Designing a minibinder for a Fodinicurvata PAS domain-containing protein

Target sequence: MLRTEEVALSQEGLPDLYRLYCYWNSLRSGGELPRKRHLDPLELRDLLDWIFLVEVRRSSDGQPDFIYRLVGEGIMSIHQIRMKGLRPQDLQPTQFGQIIYRHYCEALQREDAIVHSISGWQDSRTPHYCRILLPLSDESGAVCFFLAADHHPPSQRRQSEAYFRNAIQEQEEMPRLLELRGCLEQSHKV

Starting binder: MNLSPEERRIIERVEARMKGLGFELTPEFIDLIERVVADLARSSDLSSEEIVDEAIRILFQRQT

Here is the predicted structure of the unmutated complex.
């Protein structure tokens, strides 16, 4: 069971996320959100393993859609999948992806920085990390990207890796479980 | 395309940095890196270090 909550950002508690926030805030002009074209990856180089970029799109019915455009190597090592081009709904387990989608919708509506803590239970193994979302706008002022970062405490990385590893293993087993269920249904018909 | 030893070293540094950002080094992306580095080397008097930095900025914006 995943538990998530919005948390306060502080230099003492979340120094790397705080540093990213300060960089993002320094790019604001006249209260406007920063633009993606103003991002300089060299200013972020100390954090690059833990940074990601999400594109915000609108489908034809107005529903927001989110696509990973850049995902740092540290984040990919936690999830053990290649995330670029995926959506939150493509992440595993499905419960995790659904919560991430809701967090991105919340950030989209707020149009300001937001930090969540993310914890959960699956077979007594839980992820435990924080993530910041920092909106970026297009020329019209609409949010078109999130600049984001994860903080995975080193002492808890094995827990988070195990959570996502278990989800991958369960997905690999699902087609086989569906085939077995089909076989049982066929025997009942005989 | 014939690349100088210096251009190859610059390209290798750009490739390592882009991989660290999470970009996959497909053959198509490697070709793009080579073109961006070659264009910078021909059209500017930037140092090798400055070419690496500017290539990363260009590639980041194009590929995101």
């Amino acid at each position: 069971m995943l538990r998530t909550e919005e948390v306060a950002l502080s230099q003492e508690g979340l120094p790397d996320l705080y540093r990213l926030y300060c960089y993002w805030n320094s790019l604001r002009s006249g209260g406007e959100l920063p633009r993606k074209r103003h991002l300089d990856p060299l200013e972020l180089r100390d954090l690059l393993d833990w940074i990601f970029l999400v594109e915000v799109r609108r489908s034809s019915d107005g529903q927001p859609d989110f696509i990973y455009r850049l995902v740092g190597e540290g984040i990919m090592s936690i999830h053990q999948i290649r995330m670029k081009g995926l959506r939150p709904q493509d992440l595993q387990p499905t419960q995790f992806g659904q919560i991430i989608y809701r967090h991105y919708c919340e950030a989209l509506q707020r149009e300001d920085a937001i930090v969540h803590s993310i914890s959960g239970w699956q077979d007594s193994r839980t992820p435990h990390y924080c993530r910041i979302l920092l909106p970026l706008s297009d020329e019209s002022g609409a949010v078109c990207f999130f600049l984001a970062a994860d903080h995975h405490p080193p002492s808890q990385r094995r827990q988070s890796e195990a959570y996502f590893r278990n989800a991958i293993q369960e997905q690999e087993e699902m087609p086989r479980l569906l085939e077995l269920r089909g076989c049982l249904e066929q025997s009942h018909k005989v | 395309m014939n690349l100088s030893p210096e251009e190859r070293r610059i390209i290798e540094r750009v490739e390592a940095r882009m991989k660290g950002l999470g970009f996959e080094l497909t053959p198509e992306f490697i070709d793009l890196i080579e073109r961006v580095v070659a264009d910078l080397a021909r059209s500017s008097d930037l140092s090798s270090e400055e070419i690496v930095d500017e290539a990363i900025r260009i590639l980041f914006q194009r590929q995101t």

Every structure and binding effect described here is a computed prediction, and none has been measured.

Do valine in place of Gly22 and tryptophan in place of Phe23 make the binder stick better to the target? No, predicted binding stays roughly where it was. In this binder loop, Phe23 rests on the target's Leu70, whereas tryptophan lies against its Met76 and Arg82, and binder Thr64 picks up Leu70. Valine loses glycine's faint contacts. The gains and losses may cancel, and the starting design remains the template, the best so far on which each round builds.

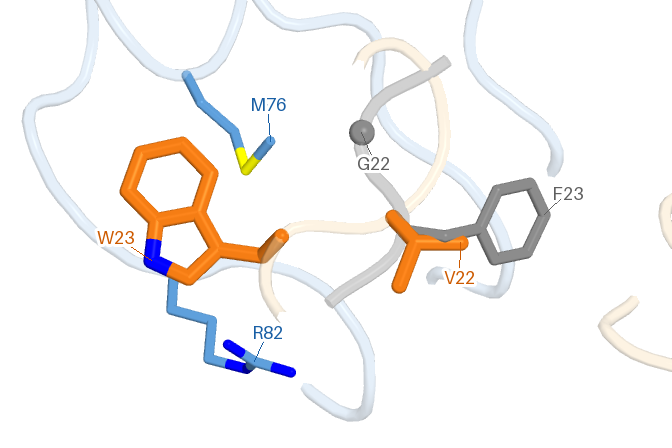
Trp23 and Val22 near target Met76 and Arg82, with the old binder laid onto the new pose, old side chains gray, new ones orange and target residues blue. The close-ups each come from a single predicted structure, whose polar contacts are dashed; the text follows the consensus of the predictions, so the two can differ.

Does glycine in place of Ser44 weaken binding? No, modelled binding looks unaffected. Neither residue at this loop position keeps in touch with the target. A backbone hydrogen bond appears between binder Gly20 and target Glu73, without evident benefit, and the template stays.

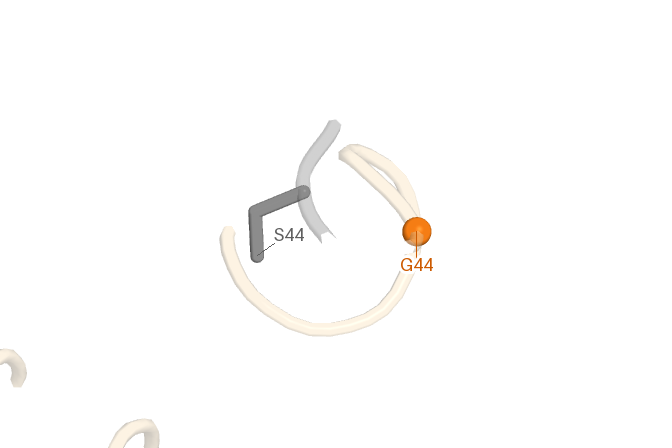
Glycine in place of Ser44, with the old binder laid onto the new pose and no target residue close enough to draw.

What happens to binding if we go with tyrosine in place of Leu21? It is predicted to improve. Leucine, in the binder's first helix, sits against target Leu48 and Leu70. Tyrosine keeps Leu48, reaches Pro41 and hydrogen-bonds to that proline's backbone. The ring probably suits this greasy patch while the hydroxyl supplies a polar anchor that leucine cannot. Tyr21 joins the template.

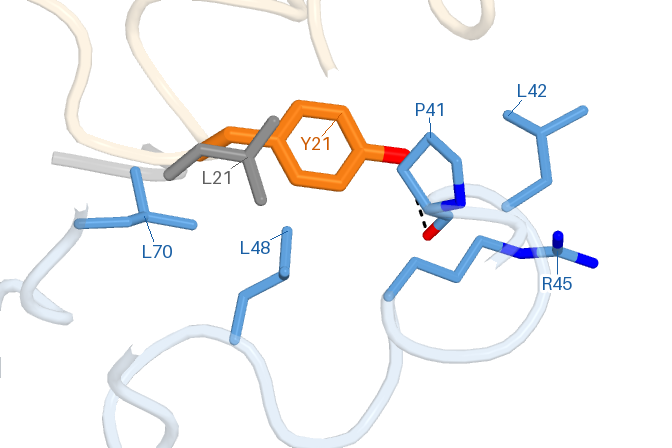
Tyrosine in place of Leu21, with target Pro41, Leu42, Arg45, Leu48 and Leu70.

Should a variant with glutamate in place of Gly20 and histidine in place of Gln61 bind worse than the template? No, it is expected to bind better. Gly20 only grazes target Leu48, but glutamate forms a salt bridge with target Arg45, which binder Arg17 now leans on too. In the third helix, Gln61 hydrogen-bonds to target Lys36 and Leu39 and touches Arg37. Histidine keeps hydrogen bonds to both while nestling against all three. Either change could account for the gain, and both are carried forward.

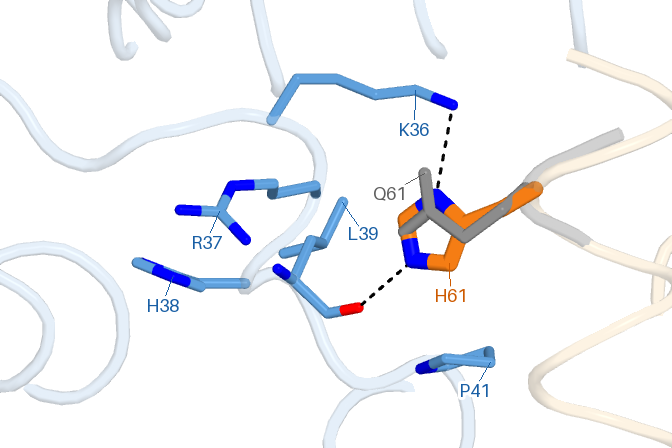
Histidine in place of Gln61, with target Lys36, Arg37, His38, Leu39 and Pro41.

Does alanine in place of His61 make the binder stick better? No, it makes predicted binding much worse. Histidine's hydrogen bonds and packing around target Lys36, Arg37 and Leu39 all vanish, presumably because a methyl group is too short to reach and has no polar atoms. The template keeps His61.

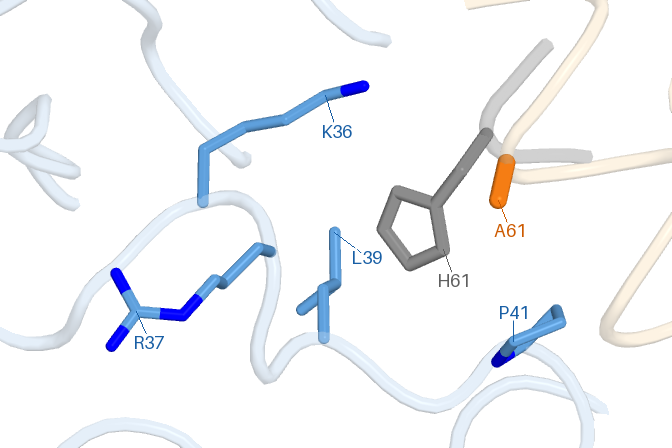
Alanine in place of His61, with target Lys36, Arg37, Leu39 and Pro41.

Do methionine in place of Glu20 and glutamine in place of His61 weaken binding? Yes, sharply, in the model. Methionine touches target Leu48 but cannot form the salt bridge with Arg45, and binder Arg17 loses that arginine as well. Glutamine hydrogen-bonds to target Lys36 and Leu39 but packs only against Arg37. Added contacts from binder Tyr21 to target Leu70 and binder Glu24 to target Arg82 do not compensate. The blame cannot be divided between the changes, and neither is kept.

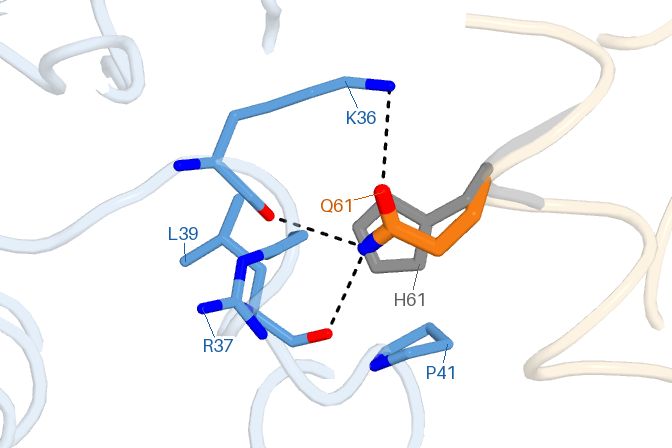
Glutamine in place of His61, with target Lys36, Arg37, Leu39 and Pro41.

What happens if we go with tryptophan in place of Arg57 and asparagine in place of Phe60? Predicted binding gets far weaker, and the model cannot place the binder reliably. In the template's third helix, Arg57 pairs with target Asp40 and lies along Pro41 and Leu42, while Phe60 covers target Leu39, Pro41, Leu53 and Leu70. Losing the charge pair or putting a small polar group on that hydrophobic surface could each be costly. The template stands.

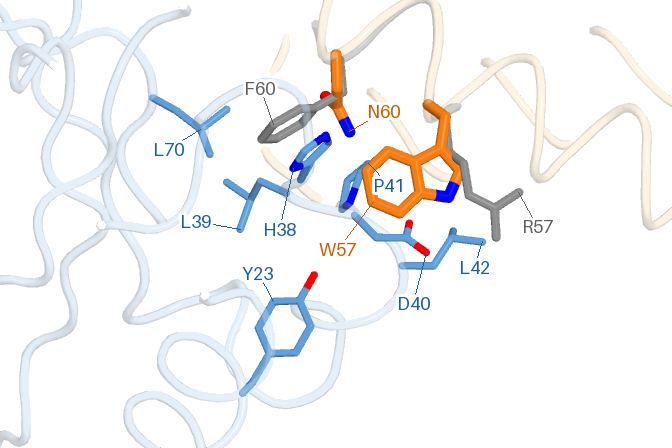
Trp57 and Asn60 laid onto the earlier design's pose, with target residues including Leu39, Asp40, Pro41, Leu42 and Leu70.

Should the variant with histidine in place of Phe23 and asparagine in place of Asp53 bind worse than the template? Yes, it is predicted to be much worse. Position 23 trades packing on target Leu70 for a hydrogen bond to target Lys84. Asparagine, in the third helix, touches target Leu42 just as aspartate does, and binder Tyr21 gains Leu70. The lost hydrophobic contact or the lost negative charge may be responsible, but this round cannot separate them. Both changes are dropped.

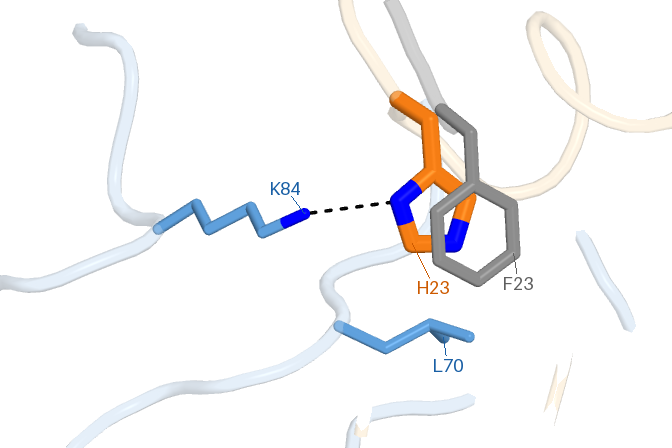
Histidine in place of Phe23, with target Leu70 and Lys84.

Does tyrosine in place of Glu15 make the binder stick better? No, computed binding hardly moves. Neither side chain at this first-helix position makes lasting contact with the target, so the ring apparently has nothing to grip. The template is unchanged.

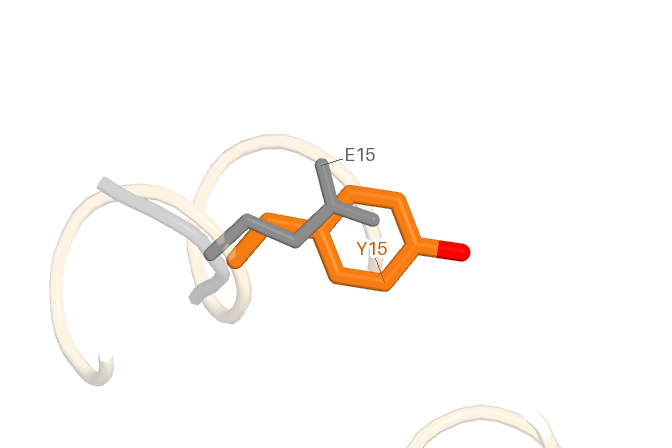
Tyrosine in place of Glu15, with no target residue close enough to draw.

Does phenylalanine in place of His61 weaken binding? Yes, it is predicted to do so severely, leaving no trustworthy bound arrangement. Phenylalanine offers a flat ring but is larger and lacks the nitrogens that let histidine hydrogen-bond to target Lys36 and the Leu39 backbone. A ring alone seems insufficient, and His61 stays.

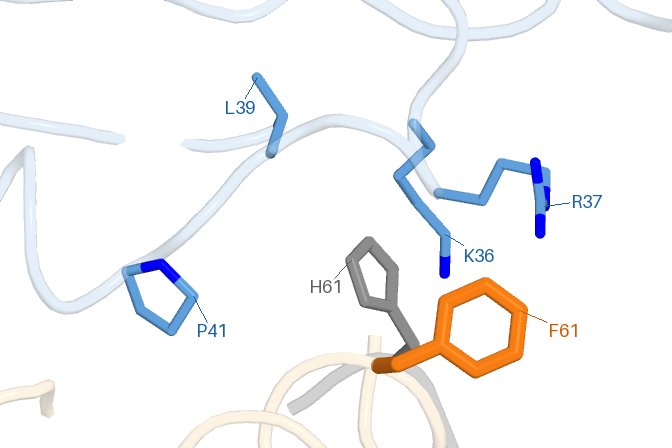
Phenylalanine in place of His61, with target Lys36, Arg37, Leu39 and Pro41.

What happens with valine in place of Asp53? Modelled binding gets weaker. Valine still touches target Leu42, but binder Arg57 stops packing against target Asp40. Aspartate, one helical turn from Arg57, may help position it through charge attraction, which neither valine nor the earlier asparagine can offer. The template retains Asp53.

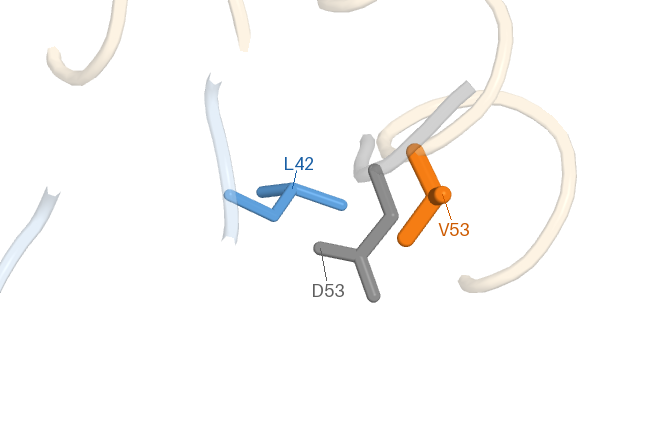
Valine in place of Asp53, with target Leu42.

Should the variant with glutamate in place of Arg57 bind worse than the template? Yes, far worse by prediction, with no dependable placement on the target. Arginine forms a salt bridge with target Asp40 and lays its long side chain over Pro41 and Leu42. Glutamate would face Asp40 with a like charge, probably turning attraction into repulsion. Arg57 is kept.

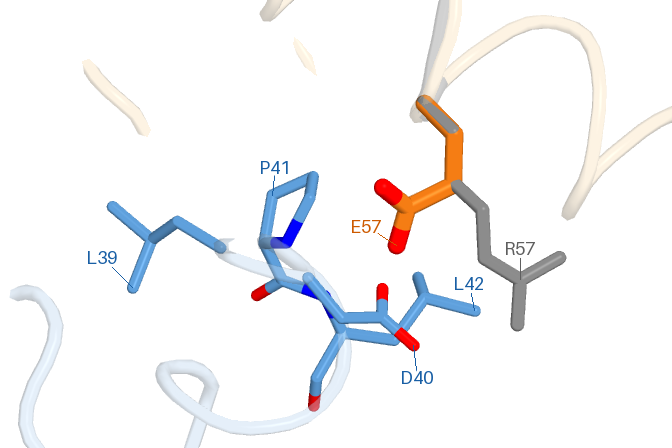
Glutamate in place of Arg57, laid onto the earlier design's pose, with target Leu39, Asp40, Pro41 and Leu42.

Does proline in place of Lys19 make the binder stick better? Yes, it improves predicted binding. Neither residue holds a contact with the target, and binder Phe23 and Ile56 actually lose their packing on target Leu70 and Pro41, respectively. The contacts do not explain the gain, though proline might reshape the first helix near Glu20 and Tyr21. Pro19 enters the template.

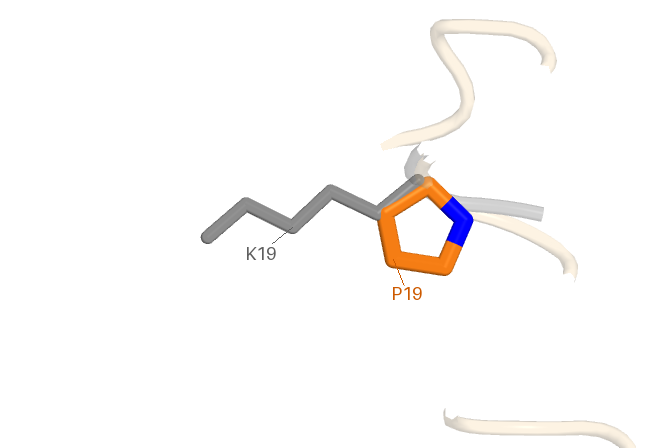
Proline in place of Lys19, with no target residue close enough to draw.

Does isoleucine in place of Phe60 weaken binding? Yes, the predicted loss is large, and the binder's position becomes uncertain. Phenylalanine spans target Leu39, Pro41 and Leu70. Isoleucine is also hydrophobic, but shorter and branched, so it probably cannot fill the same space. Phe60 remains.

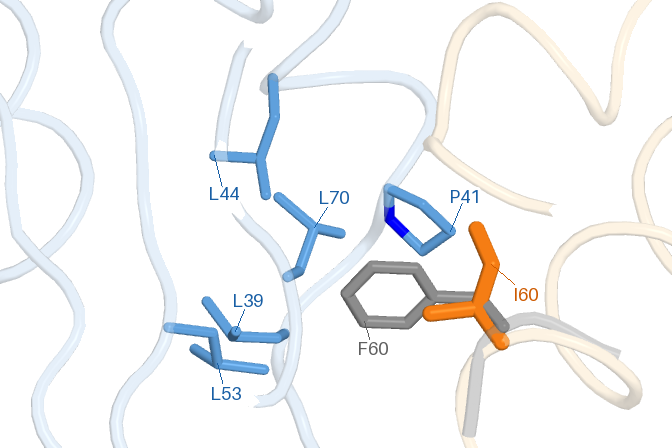
Isoleucine in place of Phe60, laid onto the earlier design's pose, with target Leu39, Pro41, Leu44, Leu53 and Leu70.

What happens if we go with leucine in place of His61? Binding is expected to get much weaker. Leucine touches target Arg37 and makes a backbone hydrogen bond to Lys36, but loses histidine's packing on Lys36 and Leu39 and its bond to the Leu39 backbone. As with alanine and phenylalanine, the lack of a hydrogen-bonding side chain is a likely cause. The template holds.

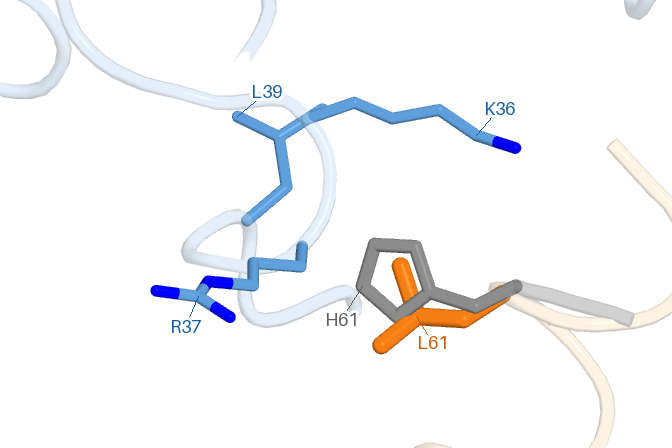
Leucine in place of His61, with target Lys36, Arg37 and Leu39.

The best design overall carries Pro19, Glu20, Tyr21 and His61. It is predicted to bind far better than the starting binder, with a confidently modelled interface.

Final binder: MNLSPEERRIIERVEARMPEYGFELTPEFIDLIERVVADLARSSDLSSEEIVDEAIRILFHRQT

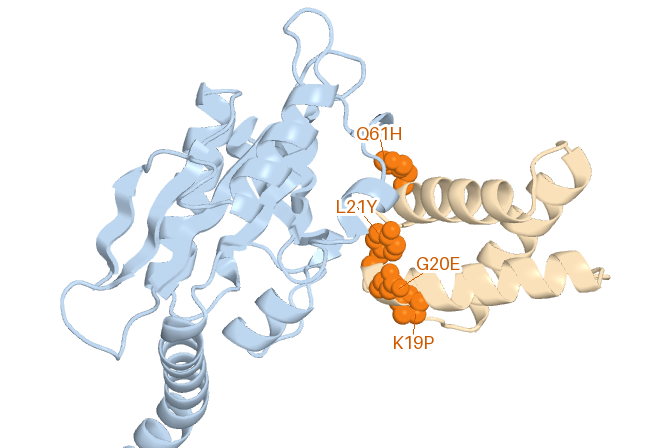
The final complex, with the target pale blue, the binder pale orange and side chains that differ from the start as orange spheres.

For this target, the predictions favor two aromatic binder residues on the hydrophobic surface around its Pro41 and Leu70: phenylalanine at 60, and tyrosine at 21, which also hydrogen-bonds to the target backbone. Around them they favor arginine at 57 facing target Asp40, aspartate at 53 beside target Leu42, and histidine at 61 engaging target Lys36, Arg37 and Leu39. Glutamate at 20, facing target Arg45, belongs to the favored design but is never tested alone. Proline at 19 helps for unclear reasons, while the changes tried at 15 and 44 matter little. The predictions argue against nonpolar side chains at 61, a negative charge at 57, a smaller residue such as isoleucine at 60, and valine at 53.